Scientist: The surface this nanobody covers is mostly helical, with exposed leucine, valine and alanine side chains among charged ones. It belongs to an HTH arsR-type domain-containing protein from Devosiaceae.

The target is: MSTALIDHGQLTDIAEIFRLLGDPGRLRIMLCCLEEAKPVGRIAEELSLPQPSVSRHLRLLRGSRLMARERKGKQVFYRVAEDNVRSILLNAVAHLADGPRP

The starting nanobody is: QVQLVESGGGLVQAGGSLRLSCAASGISFIAYVMAWYRQDPGKQRALVARIGARGGTNYDDSVKGRFTISRDNAKNTVHLQMNSLKPEDTAVYYCNAYMDVLNRQYWGQGTQVTVSS

Modelled complex:
Amino acid sequence: MSTALIDHGQLTDIAEIFRLLGDPGRLRIMLCCLEEAKPVGRIAEELSLPQPSVSRHLRLLRGSRLMARERKGKQVFYRVAEDNVRSILLNAVAHLADGPRP
Amino acid sequence: QVQLVESGGGLVQAGGSLRLSCAASGISFIAYVMAWYRQDPGKQRALVARIGARGGTNYDDSVKGRFTISRDNAKNTVHLQMNSLKPEDTAVYYCNAYMDVLNRQYWGQGTQVTVSS
Repeated sequence: MSTALIDHGQLTDIAEIFRLLGDPGRLRIMLCCLEEAKPVGRIAEELSLPQPSVSRHLRLLRGSRLMARERKGKQVFYRVAEDNVRSILLNAVAHLADGPRP
Repeated sequence: QVQLVESGGGLVQAGGSLRLSCAASGISFIAYVMAWYRQDPGKQRALVARIGARGGTNYDDSVKGRFTISRDNAKNTVHLQMNSLKPEDTAVYYCNAYMDVLNRQYWGQGTQVTVSS
């Protein structure tokens, strides 16, 4: 009775991940932390974005498990959550990294 | 911490060859277009050669056929093979890493190339 069912919940979850990745602001935040974890203040400074805007994006990205939060002493750092997520980002950037335009 | 460290420069006679190397650390190497620039005294840095993550290359016209840029993504290195060197190739050569989507750029310290006639 429970076999051969289409799992629309998994497709919805996948679609939500791509929706979150489809925002240039959130992409910039994730790429900014590609090489190292960073506190929100540094992310905001590096991207020239208001810190509240970065914090809102980070909450969404953490809620979807695309980014993770780590406490180190009194500071909170944000990193790309998993190697698989890093690979998606790296492959996308590498695909577009062609060198100078003619 | 990001570092780009050049090596392989030196003094060579015209017609000779040098191989420049740049070792990168602290970056996700395949996300960067790697390049070699040169700087003559009193002038701005000028592109010599560029290589994308997928291996696409571009060269300044003055070095085409003589210089070859290459990268080793497993070792995080980029190289410039410089053949048939001329006195006008004398300059400081700089390694450059550029990530277009973040407009992020890093420079090495430079290595001197001197070609004597």

Colleague: Numbering runs sequentially along each chain, without an antibody scheme. However plausible, all the structures and binding effects here are predictions, not measurements.

At the start, CDR1 meets target Glu35, Leu90, Val93, Ala94 and Ala97. CDR2 lies along the target from Ala94 to Pro100, and CDR3 reaches its Leu31, Glu35, Glu46 and Val93.

Scientist: How does the first trial, I30D+R54Q+N58F, fare?

Colleague: It ranks far worse than the start. Binder Ile30 originally rests on target Leu90 and Ala94, binder Arg54 forms a salt bridge with target Asp98, and binder Asn58 touches target Pro100. The variant cannot be placed reliably. Putting a charge on a nonpolar patch and removing an ion pair could both hurt.

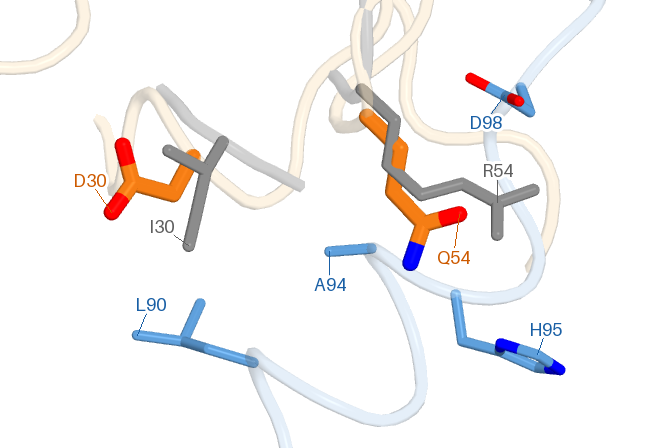
R54Q and I30D, with old side chains gray and new ones orange, beside target Leu90, Ala94, His95 and Asp98 in blue. Throughout, dashed lines are the polar contacts of just the one model drawn; the discussion ignores those that don't recur across predictions.

Scientist: What about I27M+I30V+R54L?

Colleague: That also ranks far worse, with no dependable placement. Methionine replaces the isoleucine against target Glu35, valine offers target Leu90 less surface, and leucine cannot pair with target Asp98. Any of these might contribute.

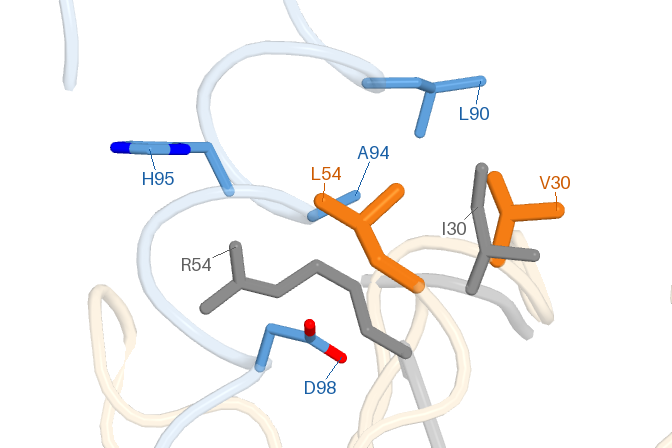
R54L and I30V near target Leu90, Ala94, His95 and Asp98.

Scientist: And V101S alone?

Colleague: It is expected to reduce affinity. Val101 in CDR3 sits against target Val93. The serine's contacts are uncertain, but a small polar group probably suits that hydrophobic neighbour poorly.

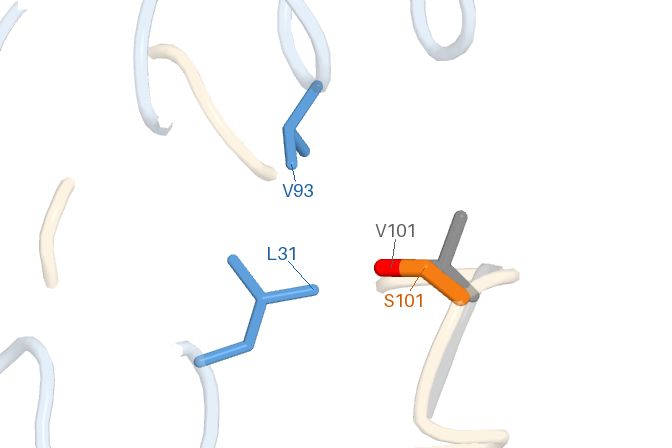
V101S beside target Leu31 and Val93.

Scientist: What comes of R54K+V101M+L102Y?

Colleague: A much worse ranking. Lysine keeps the charge that pairs with target Asp98, though with different geometry, while the CDR3 swaps enlarge side chains facing target Val93 and Leu31. Crowding is possible, but there is no trustworthy structure to confirm it.

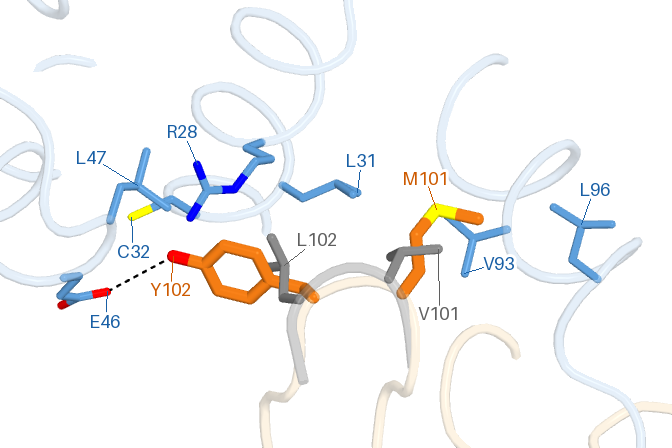
L102Y and V101M among target residues including Arg28, Leu31, Cys32 and Val93.

Scientist: How does V101P compare?

Colleague: It ranks about level, so the start remains the running best. Proline keeps the contact with target Val93 and adds target Leu31, while binder Tyr32 stops resting against target Glu35. Taken with the serine result, this suggests a compact nonpolar residue suits the position.

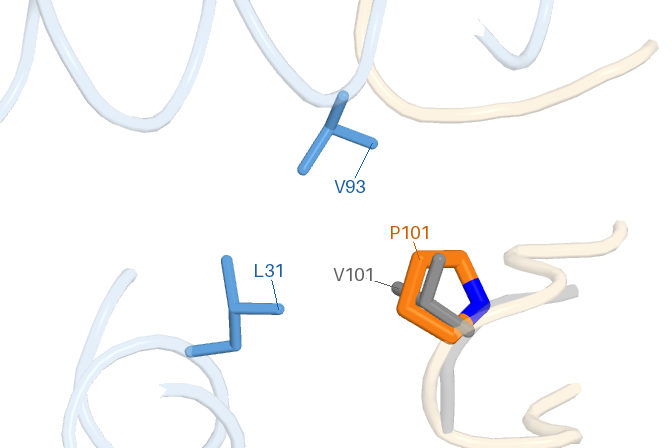
V101P beside target Leu31 and Val93.

Scientist: What does S28A+M99F+V101P do?

Colleague: It ranks better and becomes the running best. In CDR3, Met99 only grazes target Glu35, whereas Phe99 lies against target Leu31, Leu34 and Val93, with the proline also meeting Leu31 and Val93. In CDR1, Ala28 keeps serine's hydrogen bond to target Glu35, which uses the binder's backbone and needs no hydroxyl.

Elsewhere, binder Asp100 gains a salt bridge to target Arg101, and binder Leu102 reaches target Cys32. Binder Arg54 loses its hydrogen bond to the target's His95 backbone, and binder Arg104 its salt bridge to target Glu35. The ring's hydrophobic contact is a plausible source of the gain, but its effect isn't isolated.

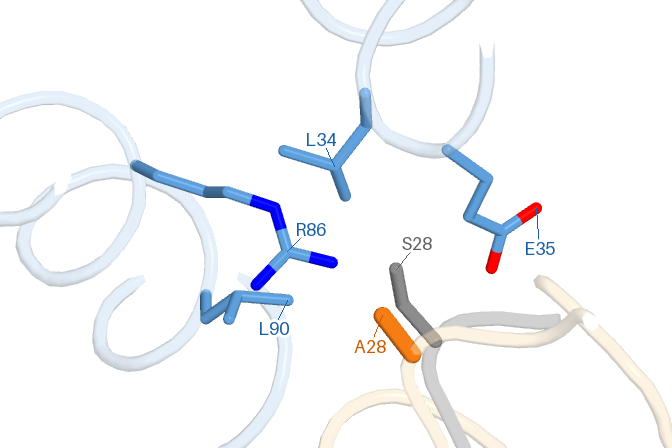
S28A near target Leu34, Glu35, Arg86 and Leu90.

Scientist: From there, what about G52Y+G56K+R104E?

Colleague: Predicted affinity drops sharply, and the binding arrangement becomes unclear. Both CDR2 glycines skim the target around Asp98, where large side chains may not fit. Binder Arg104 pairs with target Glu46, so glutamate could bring repulsion there, even with target Lys38 nearby.

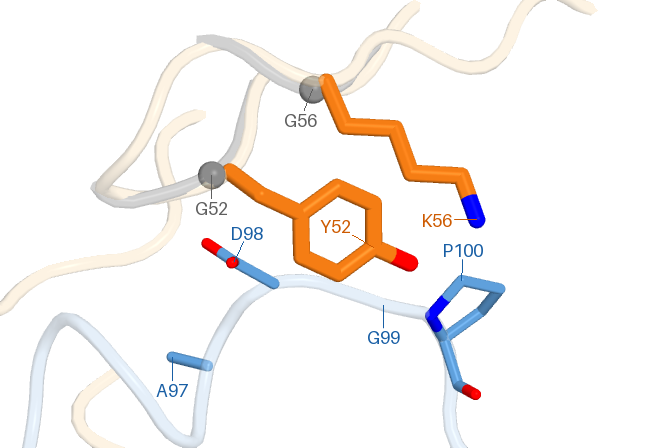
G52Y and G56K along target Ala97, Asp98, Gly99 and Pro100.

Scientist: And the single swap D100F?

Colleague: This is expected to enhance affinity, and it is carried forward. The CDR3 aspartate gives up its salt bridge with target Arg101, and phenylalanine settles against target Val93, Leu96 and Ala97. Binder Arg54 also picks up target Ala94. Covering that nonpolar helix face seems worth more than the ion pair, perhaps because water competes for charged groups.

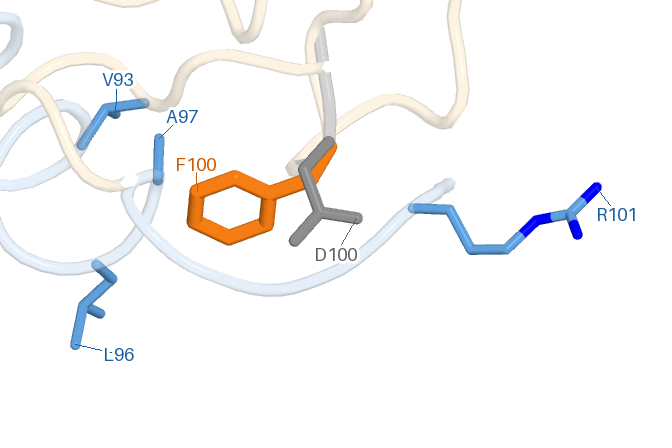
D100F with target Val93, Leu96, Ala97 and Arg101.

Scientist: Where does I27Y+A53F+Y98I land?

Colleague: Far below the running best. Binder Ala53 nestles against target Ala94, its backbone hydrogen-bonded to target Ala97 and Asp98, and a large ring might disrupt that close approach. The other swaps alter residues touching target Glu35 and Pro102, and without a credible complex the blame can't be divided.

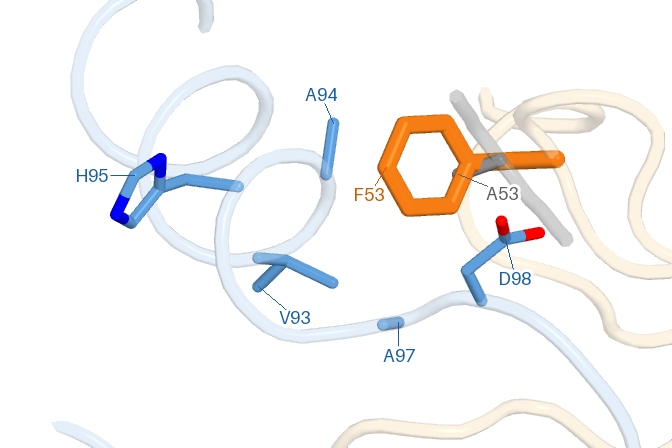
A53F beside target Val93, Ala94, His95, Ala97 and Asp98.

Scientist: What happens with R50I+A53K+P101F?

Colleague: It ranks much worse, with no settled position on the target. Removing binder Arg50 might ease repulsion from target Arg101, but also takes away a side chain touching it. The other swaps put bulk where compact residues meet target Ala94, Leu31 and Val93, which may spoil the fit.

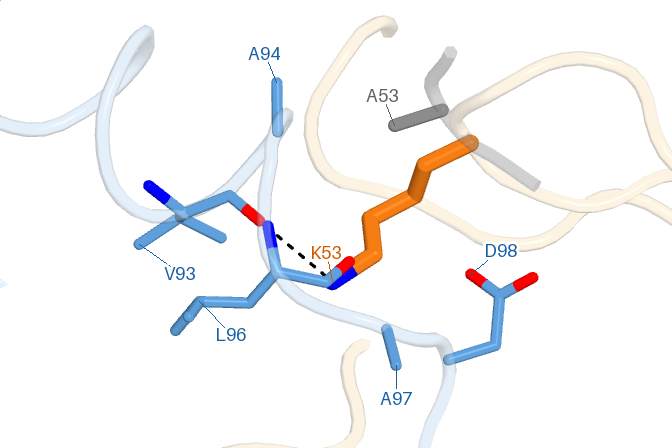
A53K near target Val93, Ala94, Leu96, Ala97 and Asp98.

Scientist: How about A28P+A31N+G56S?

Colleague: A large loss of affinity is expected. Binder Ala28 and Gly56 make backbone hydrogen bonds to target Glu35 and Asp98 respectively. Proline lacks an amide hydrogen and serine is less flexible than glycine, so either could disturb those bonds. Asparagine adds polarity where alanine meets target Val93. These are inferences, since the variant's placement is doubtful.

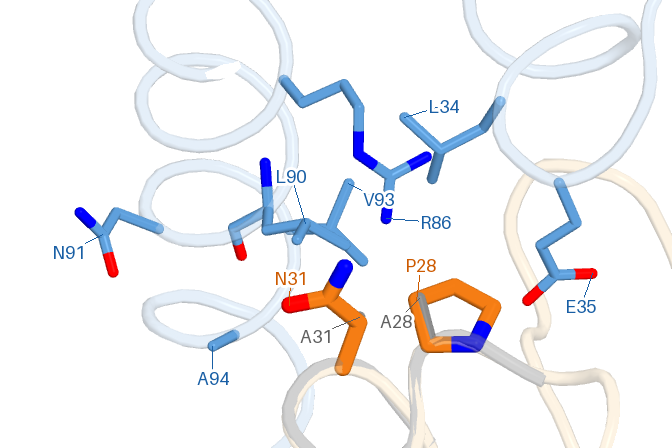
A28P and A31N, laid onto the earlier design's pose, near target Glu35, Leu90 and Val93.

Scientist: What does R104K change?

Colleague: The ranking hardly moves, and arginine stays. Binder Arg104 pairs with target Glu46 while close to the like-charged target Lys38; the new lysine pairs with target Glu35 instead. One salt bridge apparently substitutes for the other.

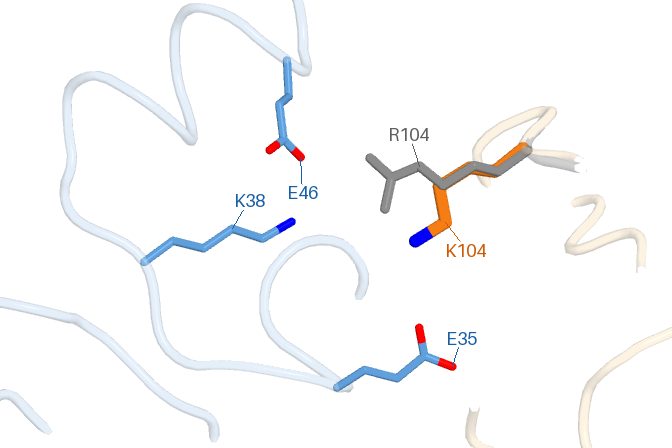
R104K with target Glu35, Lys38 and Glu46.

Scientist: And G26R+F100V+L102R?

Colleague: That trial ranks far worse and yields no reliable contacts. Valine probably covers less of target Val93, Leu96 and Ala97 than the ring does. A charge also replaces binder Leu102, which leans on target Arg28, Leu31 and Cys32, a poor setting for a cation. Binder Gly26 scarcely reaches target Glu35, so its part is unclear.

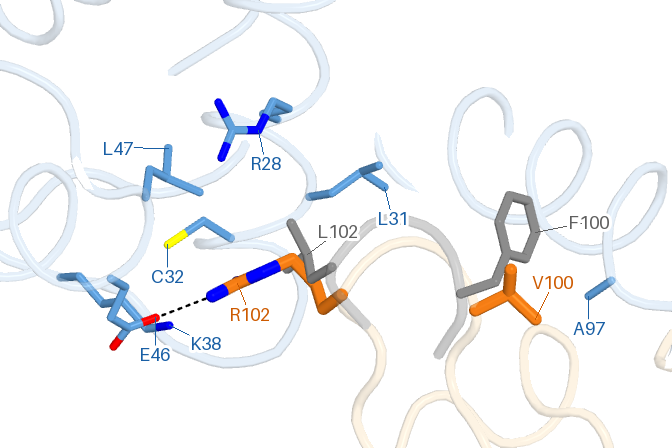
L102R and F100V among target residues including Arg28, Leu31, Cys32 and Ala97.

Scientist: What is the result of I30F+A31G+A53P?

Colleague: It ranks better, and all three swaps join the running best. Binder Ile30 touches target Leu90, whereas Phe30 lies on target Asn91 and Ala94. Glycine largely gives up alanine's contact with target Val93. Binder Pro53 sits against target Ala94 and Ala97, without alanine's backbone hydrogen bonds. Binder Tyr32 and Val33 also lose some packing.

With those losses, contacts alone don't explain the gain. The ring may cover the helix better, or proline may stiffen CDR2 in a useful shape.

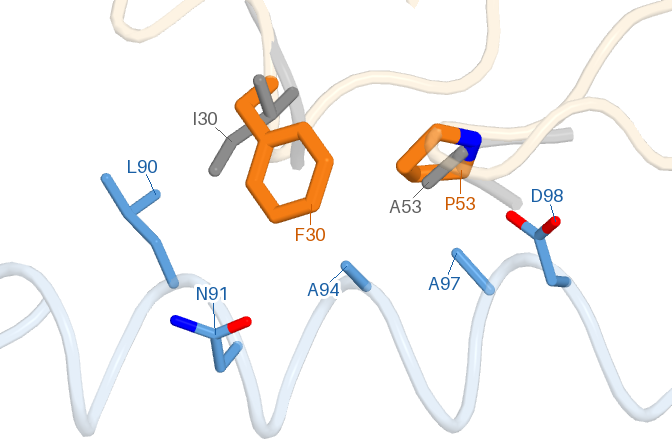
A53P and I30F beside target Leu90, Asn91, Ala94, Ala97 and Asp98.

Scientist: How does V33S+F99M+R104G do?

Colleague: It is expected to reduce affinity greatly, and its orientation is unresolved. It removes the ring against target Leu31 and Val93, along with the charge paired with target Glu46. Those seem likelier causes than changing binder Val33, which only brushes target Ala97.

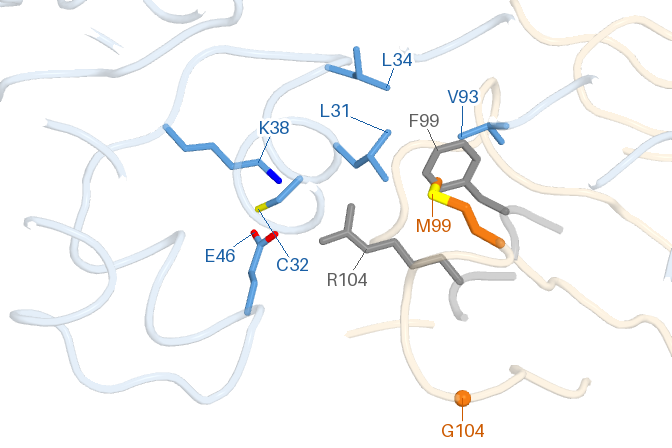
F99M and R104G near target Leu31, Lys38, Glu46 and Val93.

Scientist: And F99D by itself?

Colleague: That one swap ranks far worse. No convincing complex emerges, but exchanging a ring for a carboxylate beside target Leu31 and Val93 would sacrifice hydrophobic contact and risk burying a charge. This position appears to matter considerably.

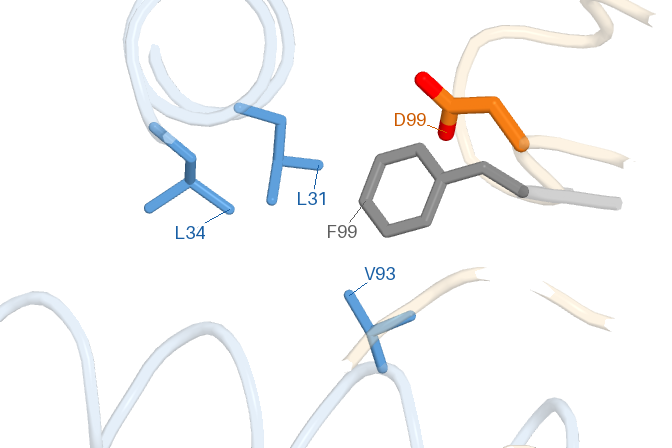
F99D with target Leu31, Leu34 and Val93.

Scientist: What about P53K?

Colleague: It ranks worse. In place of proline's fit against target Ala94 and Ala97, lysine touches target Val93 and Ala94, hydrogen-bonds to the target backbone, and makes a salt bridge and a backbone hydrogen bond with target Asp98. Other binder residues gain contacts too, but binder Arg54 and Gly55 lose their backbone bonds to Asp98. Preserving the loop's arrangement may matter more than adding contacts.

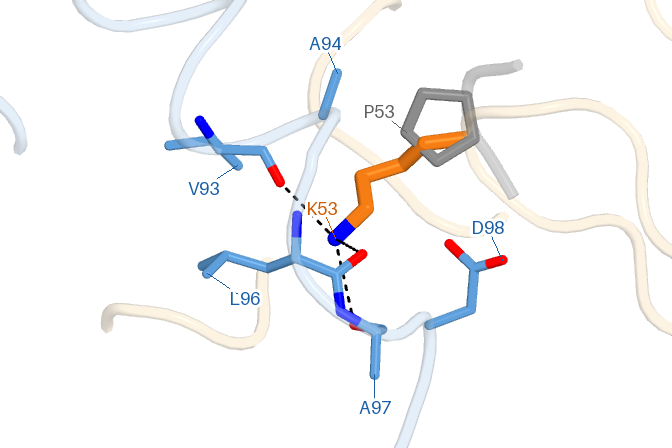
P53K beside target Val93, Ala94, Leu96, Ala97 and Asp98.

Scientist: How does F30Q+R50M+R54S turn out?

Colleague: Its ranking is much worse. Binder Gln30 hardly reaches the helix, where phenylalanine covers target Asn91 and Ala94. Binder Met50 trades arginine's faint contact with target Pro102 for packing against target Pro100, and binder Ser54 retains arginine's contacts with target Asp98. Losing the ring is the most visible suspect, though two positive charges disappear with it.

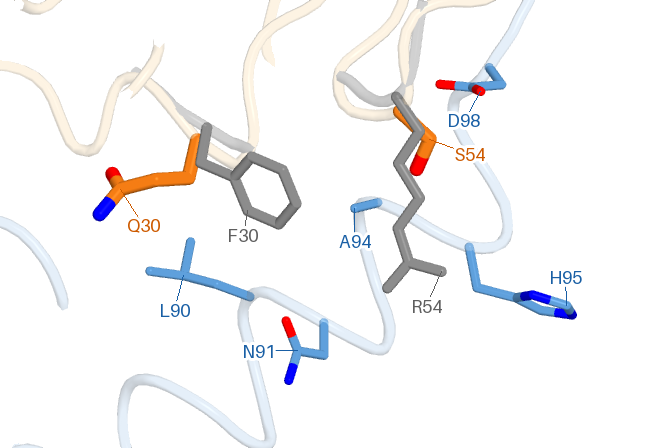
R54S and F30Q near target Leu90, Asn91, Ala94, His95 and Asp98.

Scientist: Which design is best overall?

Colleague: The one carrying S28A+I30F+A31G+A53P+M99F+D100F+V101P. It ranks far better than the start, and its interface is predicted with moderate confidence.

Its sequence is: QVQLVESGGGLVQAGGSLRLSCAASGIAFFGYVMAWYRQDPGKQRALVARIGPRGGTNYDDSVKGRFTISRDNAKNTVHLQMNSLKPEDTAVYYCNAYFFPLNRQYWGQGTQVTVSS

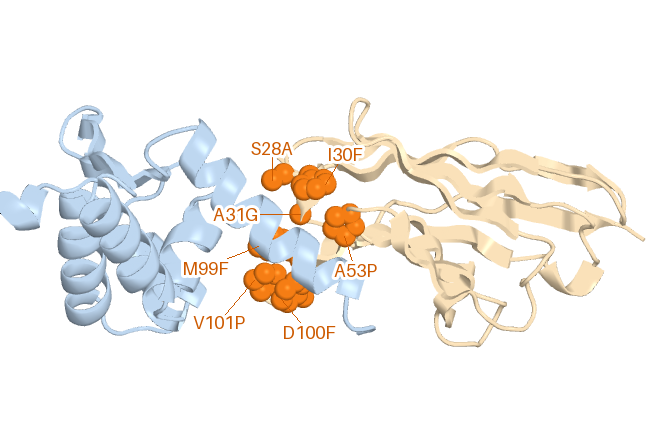
The whole final complex, with the target pale blue, the binder pale orange and side chains that differ from the start as orange spheres.

Scientist: So what does this target want from a binder?

Colleague: The predictions favor a hydrophobic CDR3 over target Leu31, Val93, Leu96 and Ala97. Binder Phe99 and Phe100 have the clearest support, from single swaps. Beside them, proline or valine suits position 101, and Leu102 extends the cover to target Arg28 and Cys32. Arginine or lysine at binder position 104 can pair with a target glutamate.

They also favor binder Phe30 against the helix, though that evidence comes from combined swaps, and a compact residue such as proline at position 53. Backbone hydrogen bonds complete the interface, from binder Ala28 to target Glu35, which binder Tyr32 also bonds, and from binder Arg54, Gly55 and Gly56 to target Asp98.

They argue against aspartate at binder position 99, serine at 101 and lysine at 53. Less directly, they discourage polar or charged residues at 30 and 102, replacing Arg54, and adding bulk where CDR2 runs close to the target.